The starting design is a 65-residue minibinder made of two helices and a connecting loop, all three of which lie against the target, a flavodoxin family protein from Bacillota.

Target sequence: MKAIILYVSTHHGNTKRLAECMADSIGADLVDLTKEDAPDTSGYDVIGLTSGIYHQSFHDALKAYVNDTDFAPHQRVFLADTCGTSYRDYTRGMRKLLMEKGVCWAGSFQCPGYDTFGVFGKIGGISKGRPSEKDLQRARDFVRRITRE

Starting design: PEELIEQMRALAAEFERVEARSLEPNPDQASEDPDDPDYRRMRELYRMMMELYRQLKEAEAAAAQ

Here is the predicted structure of the unmutated complex.
């Protein structure tokens, strides 16, 4: 099983920390889409798309990757995000794109991340210290579960 | 303005408590079940914080004029 995680992380490094943790857990290759273009992923069995939440959605770079990629039937895709307020599922748009491509859905993971944007900047942030070690352990459990064959 | 910020902090602290409770049985991601009381409470707290934020921005704009 060969895995790759593509991620976008811009503020506080929340999503980078999550993506690194998941990649280390399953031995995945790791690509920061803010620093390089998405590679050819046709050689991977599992593809993880990991994003912070921007305008209640995944980052456009990840949406563009999905739109531009033809997936083979054996390839599985999972989604992960970090958000300041984890009260709703921010993956709906991405899941629709993946379903239109006929992708094998592996699951989604969401955890809190330290957020100082907008309203939260006025109060010194929300979810300070998140992702915590407890959150990262949940992420490890998730990614190991969905990559088990 | 300072009073609004303190109220917003209190709402955020309560949100984090409810969030922790909600995530315990749902380790992968939060439930969007409209009948889940934790989901309903988090949504309510978020809405209340946004309203106080709107009021704060109006107060700041008025003070700048």
């Amino acid at each position: 099983m060969k895995a790759i995680i593509l991620y976008v992380s811009t503020h506080h490094g929340n999503t980078k920390r999550l993506a690194e943790c998941m990649a280390d857990s399953i031995g995945a290759d790791l690509v920061d889409l803010t620093k390089e273009d998405a590679p050819d992923t046709s050689g991977y069995d599992v593809i993880g798309l990991t994003s912070g939440i921007y305008h209640q959605s995944f980052h456009d770079a990840l949406k563009a990757y999905v739109n531009d990629t033809d997936f083979a039937p054996h390839q599985r895709v999972f989604l992960a995000d970090t958000c300041g307020t984890s009260y709703r599922d921010y993956t709906r748009g991405m899941r629709k794109l993946l379903m239109e491509k006929g992708v094998c859905w592996a699951g989604s993971f969401q955890c809190p991340g330290y957020d100082t944007f907008g309203v939260f900047g006025k109060i010194g942030g929300i979810s300070k210290g998140r992702p915590s070690e407890k959150d990262l352990q949940r992420a490890r459990d998730f990614v190991r579960r969905i990559t088990r064959e | 303005p300072e009073e609004l910020i303190e109220q917003m902090r209190a709402l955020a602290a309560e949100f984090e408590r409810v969030e922790a409770r909600s995530l315990e049985p749902n380790p992968d991601q939060a439930s969007e079940d409209p009948d889940d009381p934790d989901y309903r409470r988090m949504r309510e707290l978020y809405r209340m914080m946004m309203e106080l934020y709107r009021q704060l921005k109006e107060a700041e704009a008025a003070a700048a004029q």

Nothing here was measured in the laboratory: the structures and the effects on binding are all computed.

The binder's helices surround target Thr85, Ser86 and Tyr87 and cover a hydrophobic patch formed by target Val119, Phe120, Ile123 and Ile126. Its loop runs along the target strand containing Ser108, Phe109 and Gln110. Each step makes substitutions in the parent sequence, meaning the best binder so far. Residues numbered above 65 always belong to the target.

## Step 1: E16Y

E16Y makes the design far less likely to bind, by the model. Binder Glu16, in the first helix, rests against target Ile126. Tyrosine might seem a good partner for isoleucine, but the variant cannot be placed reliably, so no contacts explain the loss.

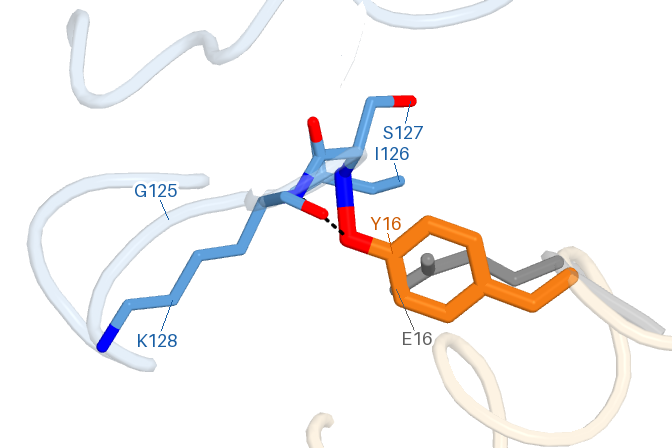
E16Y near target Ile126 and Ser127, with the old side chain gray, the new one orange and target residues blue. The close-ups each come from a single predicted structure, whose polar contacts are dashed; the text counts only contacts that most of the models share.

## Step 2: M8Q, Y53R, L56Y

M8Q, Y53R and L56Y come out far behind in the prediction. In the parent sequence, Met8 touches target Ile123, Tyr53 lies across Gly118, Val119 and Lys122, and Leu56 meets Lys122. The variant has no dependable pose, perhaps because glutamine and arginine suit this greasy surface poorly.

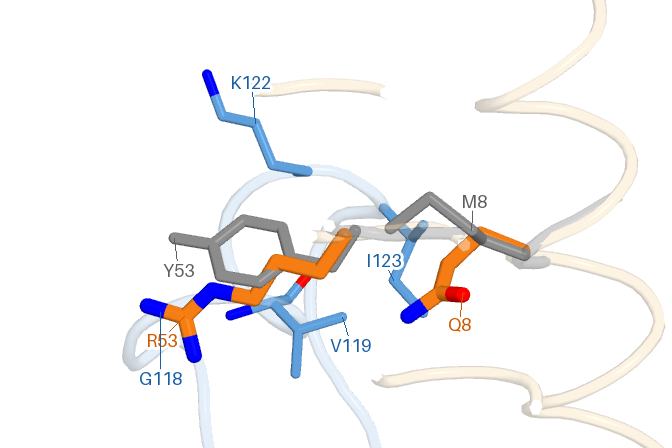
Y53R and M8Q laid onto the earlier pose, beside target Val119, Lys122 and Ile123.

## Step 3: R9P, F15Y, Y39R

Together, R9P, F15Y and Y39R are predicted to weaken binding greatly. Binder Arg9 normally contacts target Ile123, while Phe15 and Tyr39 flank target Tyr87. No convincing complex emerges. Proline may disrupt the first helix, though its effect is not isolated.

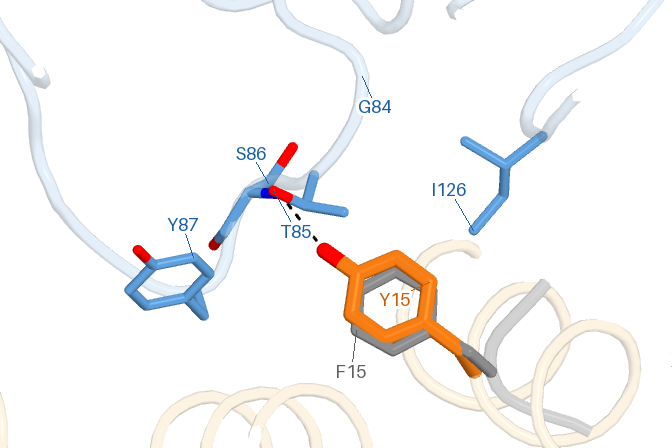
F15Y beside target Thr85, Ser86 and Tyr87.

## Step 4: A12W, D28Q, Q29T

A12W, D28Q and Q29T leave the prediction about level and are not kept. Binder Trp12 reaches beyond target Ile126 to Thr85, Phe120 and Ile123. Gln28 hydrogen-bonds to the target strand but lacks Asp28's salt bridge to Arg145, and Thr29 bonds to Gln110 instead of Asp89 and Ser108. Gains and losses may cancel.

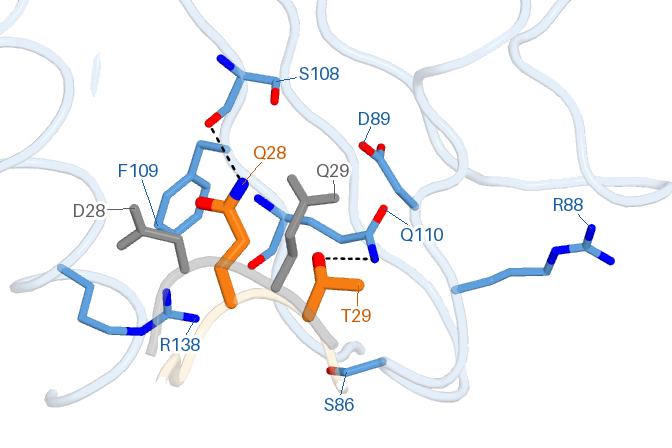
D28Q and Q29T near target Ser108 and Gln110, with the old binder laid onto the new pose.

## Step 5: F15I, D28Q, E60I

With F15I, D28Q and E60I, the modelled interface deteriorates sharply. The binder gives up an aromatic ring against target Thr85 and Tyr87, along with the charges that pair with Arg145 and Lys122. Without a trustworthy pose, the cause remains open.

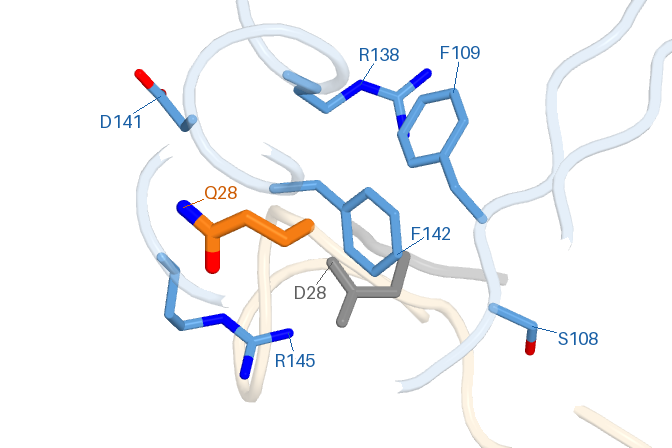
D28Q near target Phe109, Phe142 and Arg145.

## Step 6: D28Y

D28Y comes out ahead in the prediction and enters the parent sequence. Binder Tyr28 keeps the main-chain hydrogen bond to target Gln110, loses the Arg145 salt bridge, and lies against Phe109 as well as Phe142. This lone substitution suggests that tyrosine's packing on the two rings is worth more here than an ion pair.

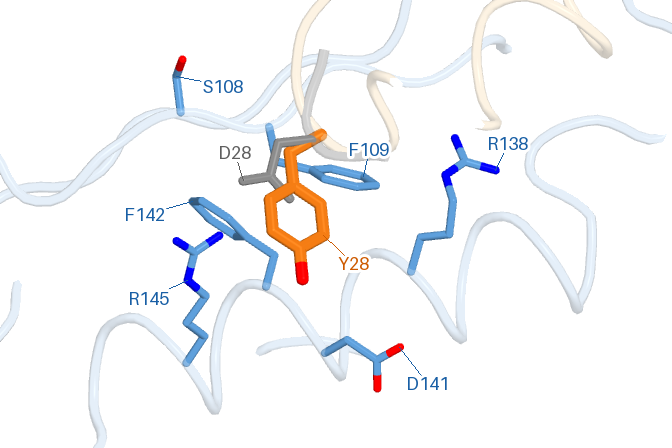
D28Y near target Phe109, Phe142 and Arg145.

## Step 7: E16P, P27Q, Y28M

By the model, E16P, P27Q and Y28M leave the design much less likely to bind. The binder shifts: positions 16 and 27 lose target Ile126 and Arg138, and Met28 sits against Arg95 and Met99, away from the phenylalanines. A proline in the helix and the missing ring could both contribute.

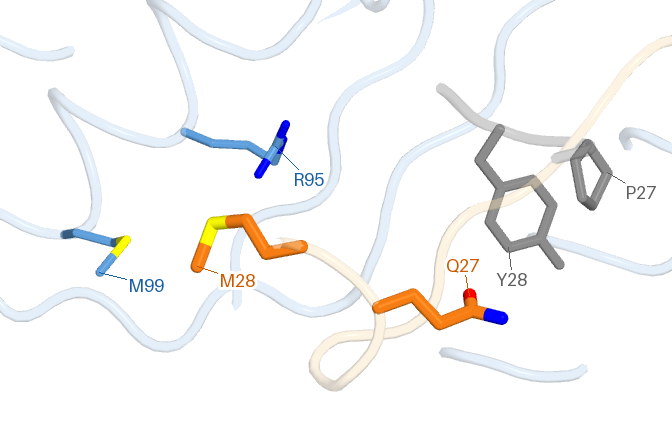
Y28M and P27Q with target Arg95 and Met99, the old binder laid onto the new pose.

## Step 8: F15Y, Q29T, Y46H

The prediction puts F15Y, Q29T and Y46H far behind. Binder Tyr15 hydrogen-bonds to the backbone of target Ser86, while Glu19 loses its bonds to that residue, possibly displaced by the new hydroxyl. Thr29 retains only a main-chain link to Ser108. His46 bonds to Thr85 and still touches Tyr87, so new hydrogen bonds alone do not ensure a gain.

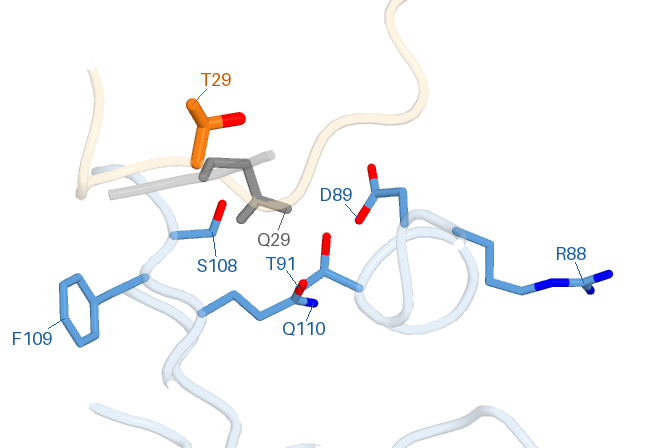
Q29T beside target Asp89, Ser108 and Gln110.

## Step 9: E16K, E19L, E60L

E16K, E19L and E60L are predicted to weaken binding severely. No reliable pose results. Leucine side chains can replace neither binder Glu19's hydrogen bonds to target Ser86 nor Glu60's salt bridge to Lys122, and losing three acids may be costly beside a site rich in lysine and arginine.

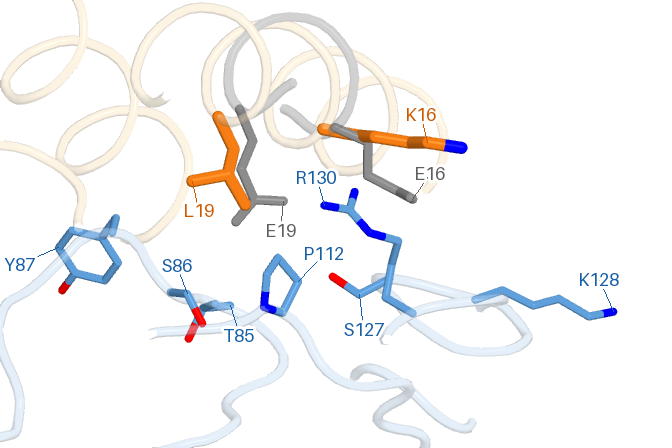
E19L and E16K near target Ser86, Lys128 and Arg130.

## Step 10: M8I, Q29M, Y53G

With M8I, Q29M and Y53G, the modelled interface improves, and all three are carried forward. Binder Ile8 touches target Val119 in addition to Ile123. Met29 replaces hydrogen bonds with packing against Asp89, Ser108 and Gln110. Gly53 only grazes Val119, having shed the tyrosine's broad contact, while binder Met50 gains Phe120. Better nonpolar fit is a plausible reason, but no single substitution can take the credit.

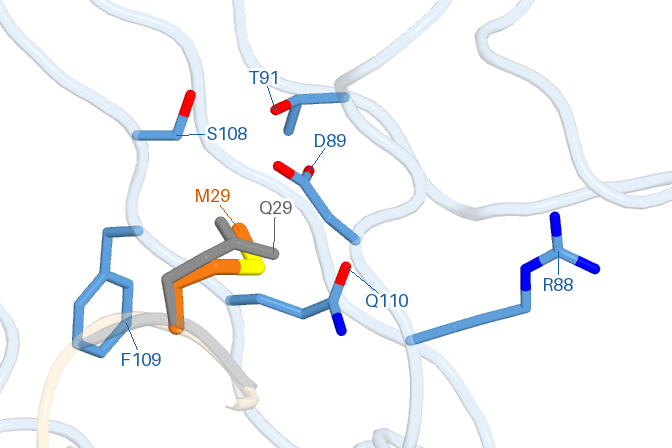
Q29M beside target Asp89, Ser108 and Gln110.

## Step 11: M29T, E32Q, Y46H

M29T, E32Q and Y46H fall far behind in the prediction. Binder Thr29 stays on the strand but no longer reaches target Asp89. Gln32 lacks Glu32's bond to the Asp89 backbone and its salt bridge to Arg92, while His46 still meets Thr85 and Tyr87. A looser hold around Asp89, or the smaller ring at 46, may be responsible.

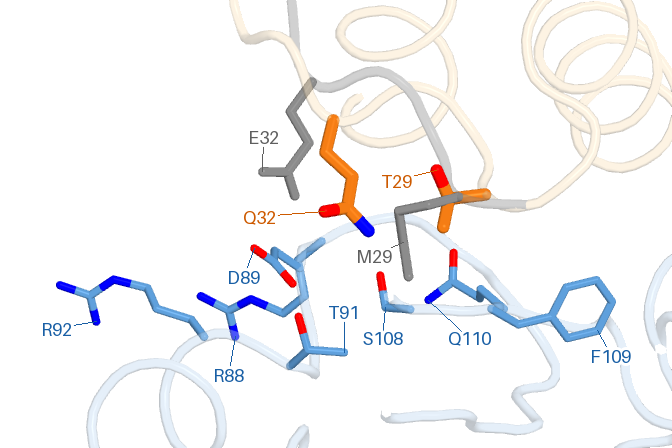
M29T and E32Q near target Asp89, Arg92 and Gln110.

## Step 12: A30P

A30P makes essentially no difference to the prediction, and the parent sequence stands. Proline keeps alanine's contacts with target Tyr87 and Arg88 and adds Gln110. Binder Glu19 loses its bond to the Ser86 side chain, which may offset that addition.

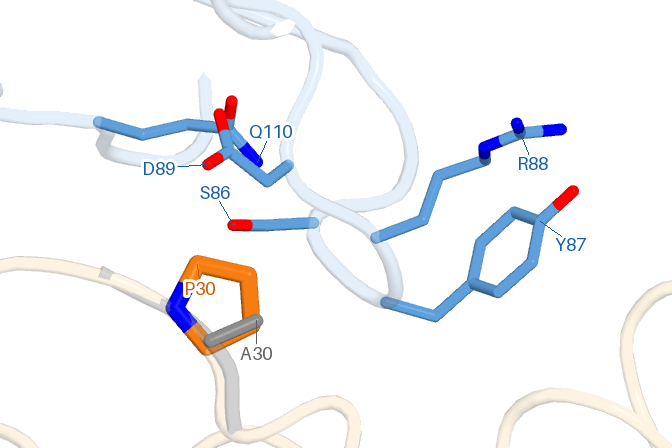
A30P beside target Tyr87, Arg88 and Gln110.

## Step 13: E32Q, Y39A, R43V

E32Q, Y39A and R43V are predicted to strengthen binding and join the parent sequence. This time binder Gln32 keeps the bond to the backbone of target Asp89, though the Arg92 salt bridge goes. Ala39 gives up a marginal contact with Tyr87, and Val43 leans on that ring as arginine did. Elsewhere, binder Glu24 gains a salt bridge to Lys134 and Leu23 regains Pro112. The contacts do not single out a cause.

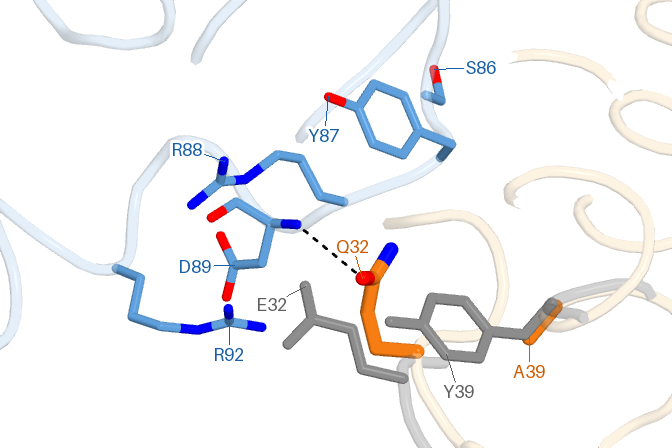
E32Q and Y39A near target Tyr87, Asp89 and Arg92.

## Step 14: R17E, A30P, E58A

R17E, A30P and E58A make binding less likely, by the model. Binder positions 17 and 58 have no lasting target contact before or after. Pro30 sits more firmly against target Ser86 than alanine does, while Glu19 leaves Ser86 for Arg130. The cost may therefore be indirect.

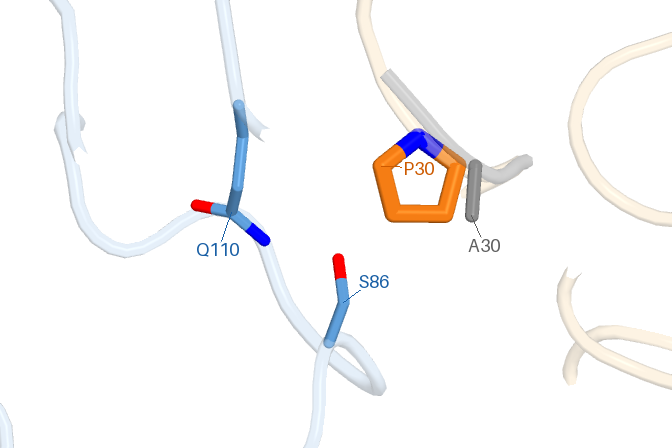
A30P beside target Ser86 and Gln110.

## Step 15: L23K, Y28E, Y46L

After L23K, Y28E and Y46L, the modelled interface deteriorates badly. Binder Lys23 loses target Pro112, and Leu46 cannot make tyrosine's hydrogen bond to target Gln56. Glu28 restores a salt bridge to Arg145 but forfeits the aromatic packing and the Gln110 bond, consistent with the preference seen in step 6.

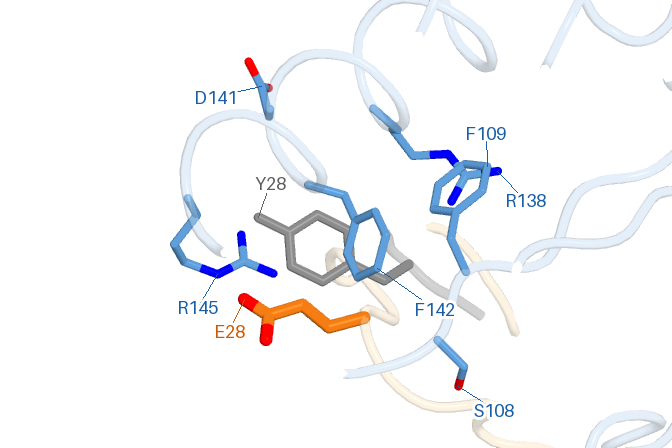
Y28E near target Phe109, Phe142 and Arg145.

## Step 16: A12F, Y28W, V43L

A12F, Y28W and V43L bring a large predicted weakening of binding. Binder Phe12 adds target Ser127, Leu43 keeps Tyr87, and Trp28 holds both phenylalanines but lacks tyrosine's hydrogen bond to Arg145. Binder Ile8 and Glu16 lose their packing on Val119 and Ile126, and Glu19 its bond to the Ser86 backbone, hinting that the added bulk unseats the first helix.

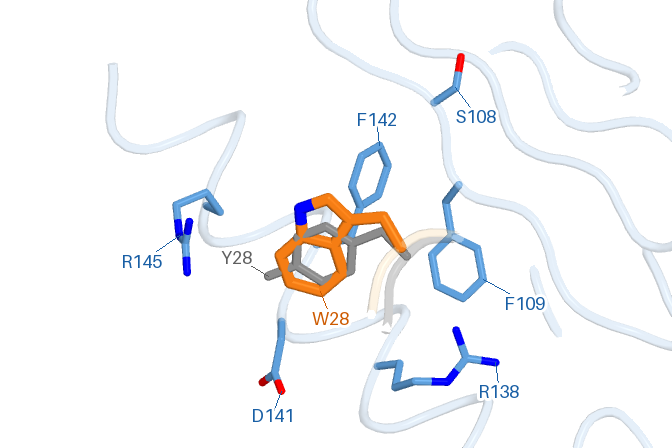
Y28W near target Phe109, Asp141 and Phe142.

## Step 17: I8F, M29Q, L56Y

The variant with I8F, M29Q and L56Y is far less likely to bind, by the model. Binder Phe8 adds target Phe120, Gln29 hydrogen-bonds to Asp89, and Tyr56 stays on Lys122. Binder Val43 and Met50 lose Tyr87 and Val119, but these modest changes hardly explain so large a drop.

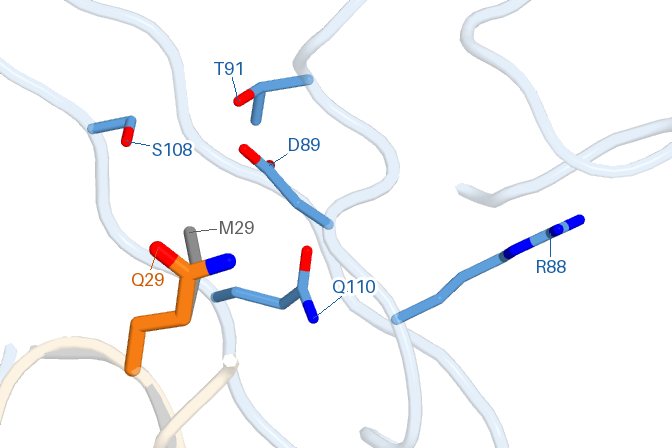
M29Q beside target Asp89, Ser108 and Gln110.

## Step 18: E24K, Q32A, Y46K

E24K, Q32A and Y46K trail the parent sequence by a wide margin in the prediction. Reversing the charge at binder position 24 removes salt bridges to target Lys134 and Arg138, and Ala32 no longer reaches Arg88 or Asp89. Lys46 bonds to Thr85 instead of target Gln56, and binder Glu19 again leaves Ser86.

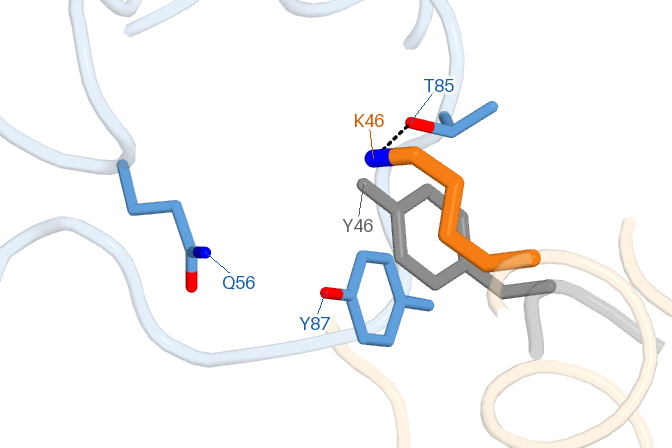
Y46K beside target Gln56, Thr85 and Tyr87.

## Step 19: R9F, E19L, Y46I

R9F, E19L and Y46I come out behind in the prediction. Binder Phe9 still touches target Ile123, Leu19 touches Ser86, and Ile46 touches Thr85 and Tyr87. The hydrogen bonds to target Ser86 and Gln56 disappear, as do binder Glu24's salt bridges, suggesting that packing alone does not replace them.

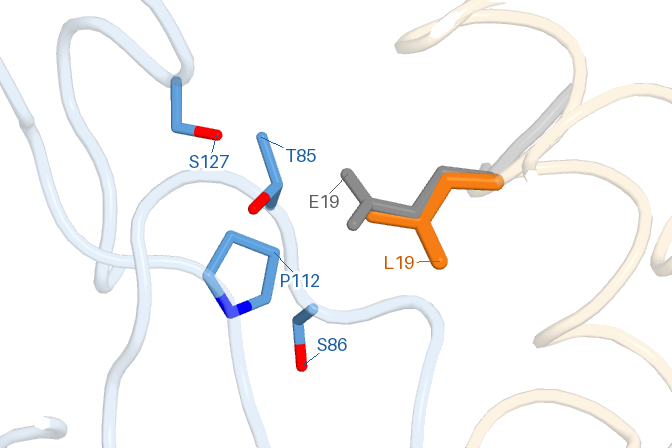
E19L near target Thr85, Ser86 and Pro112.

## The resulting design

The best design is the one from step 13, which is far ahead of the start in the prediction and has a confidently modelled interface. It carries M8I, D28Y, Q29M, E32Q, Y39A, R43V and Y53G.

Final sequence: PEELIEQIRALAAEFERVEARSLEPNPYMASQDPDDPDARRMVELYRMMMELGRQLKEAEAAAAQ

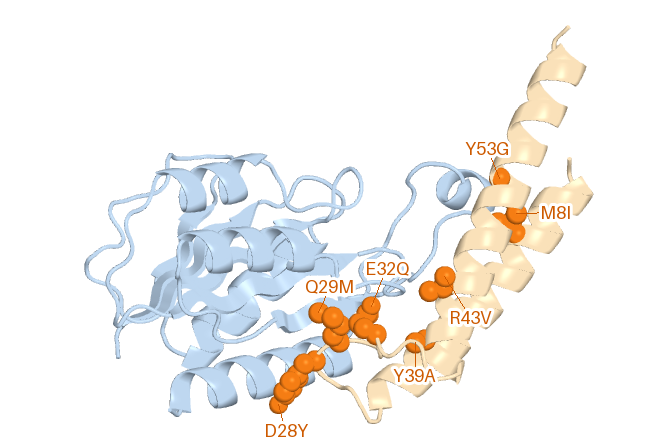
The final complex, with the target pale blue, the binder pale orange and side chains that differ from the start as orange spheres.

## What this target wants

The predictions most clearly favor tyrosine at binder position 28, against target Phe109 and Phe142, since it is the only gain traced to one substitution. The remaining preferences are inferred mostly from combinations. In the loop, Met29 and Gln32 hold the region around target Asp89. On the helices, nonpolar Ile8, Met49 and Met50 cover the hydrophobic patch, while Phe15, Met42, Val43 and Tyr46 enclose target Tyr87. The tyrosines at binder positions 39 and 53 appear dispensable.

The predictions also favor keeping the binder's polar anchors: Glu19 on target Ser86, Glu24 facing Lys134 and Arg138, Glu60 facing Lys122, and Tyr46 bonded to target Gln56. Losing Glu19's bond to the Ser86 side chain can be tolerated, whereas every variant that loses its bond to the backbone falls behind. Glu16 is best retained too, as tyrosine alone there causes a large predicted loss.

Changes to avoid, by the model, include proline in the first helix, lysine in place of interface glutamates, and several bulkier side chains introduced at once, even when they add contacts.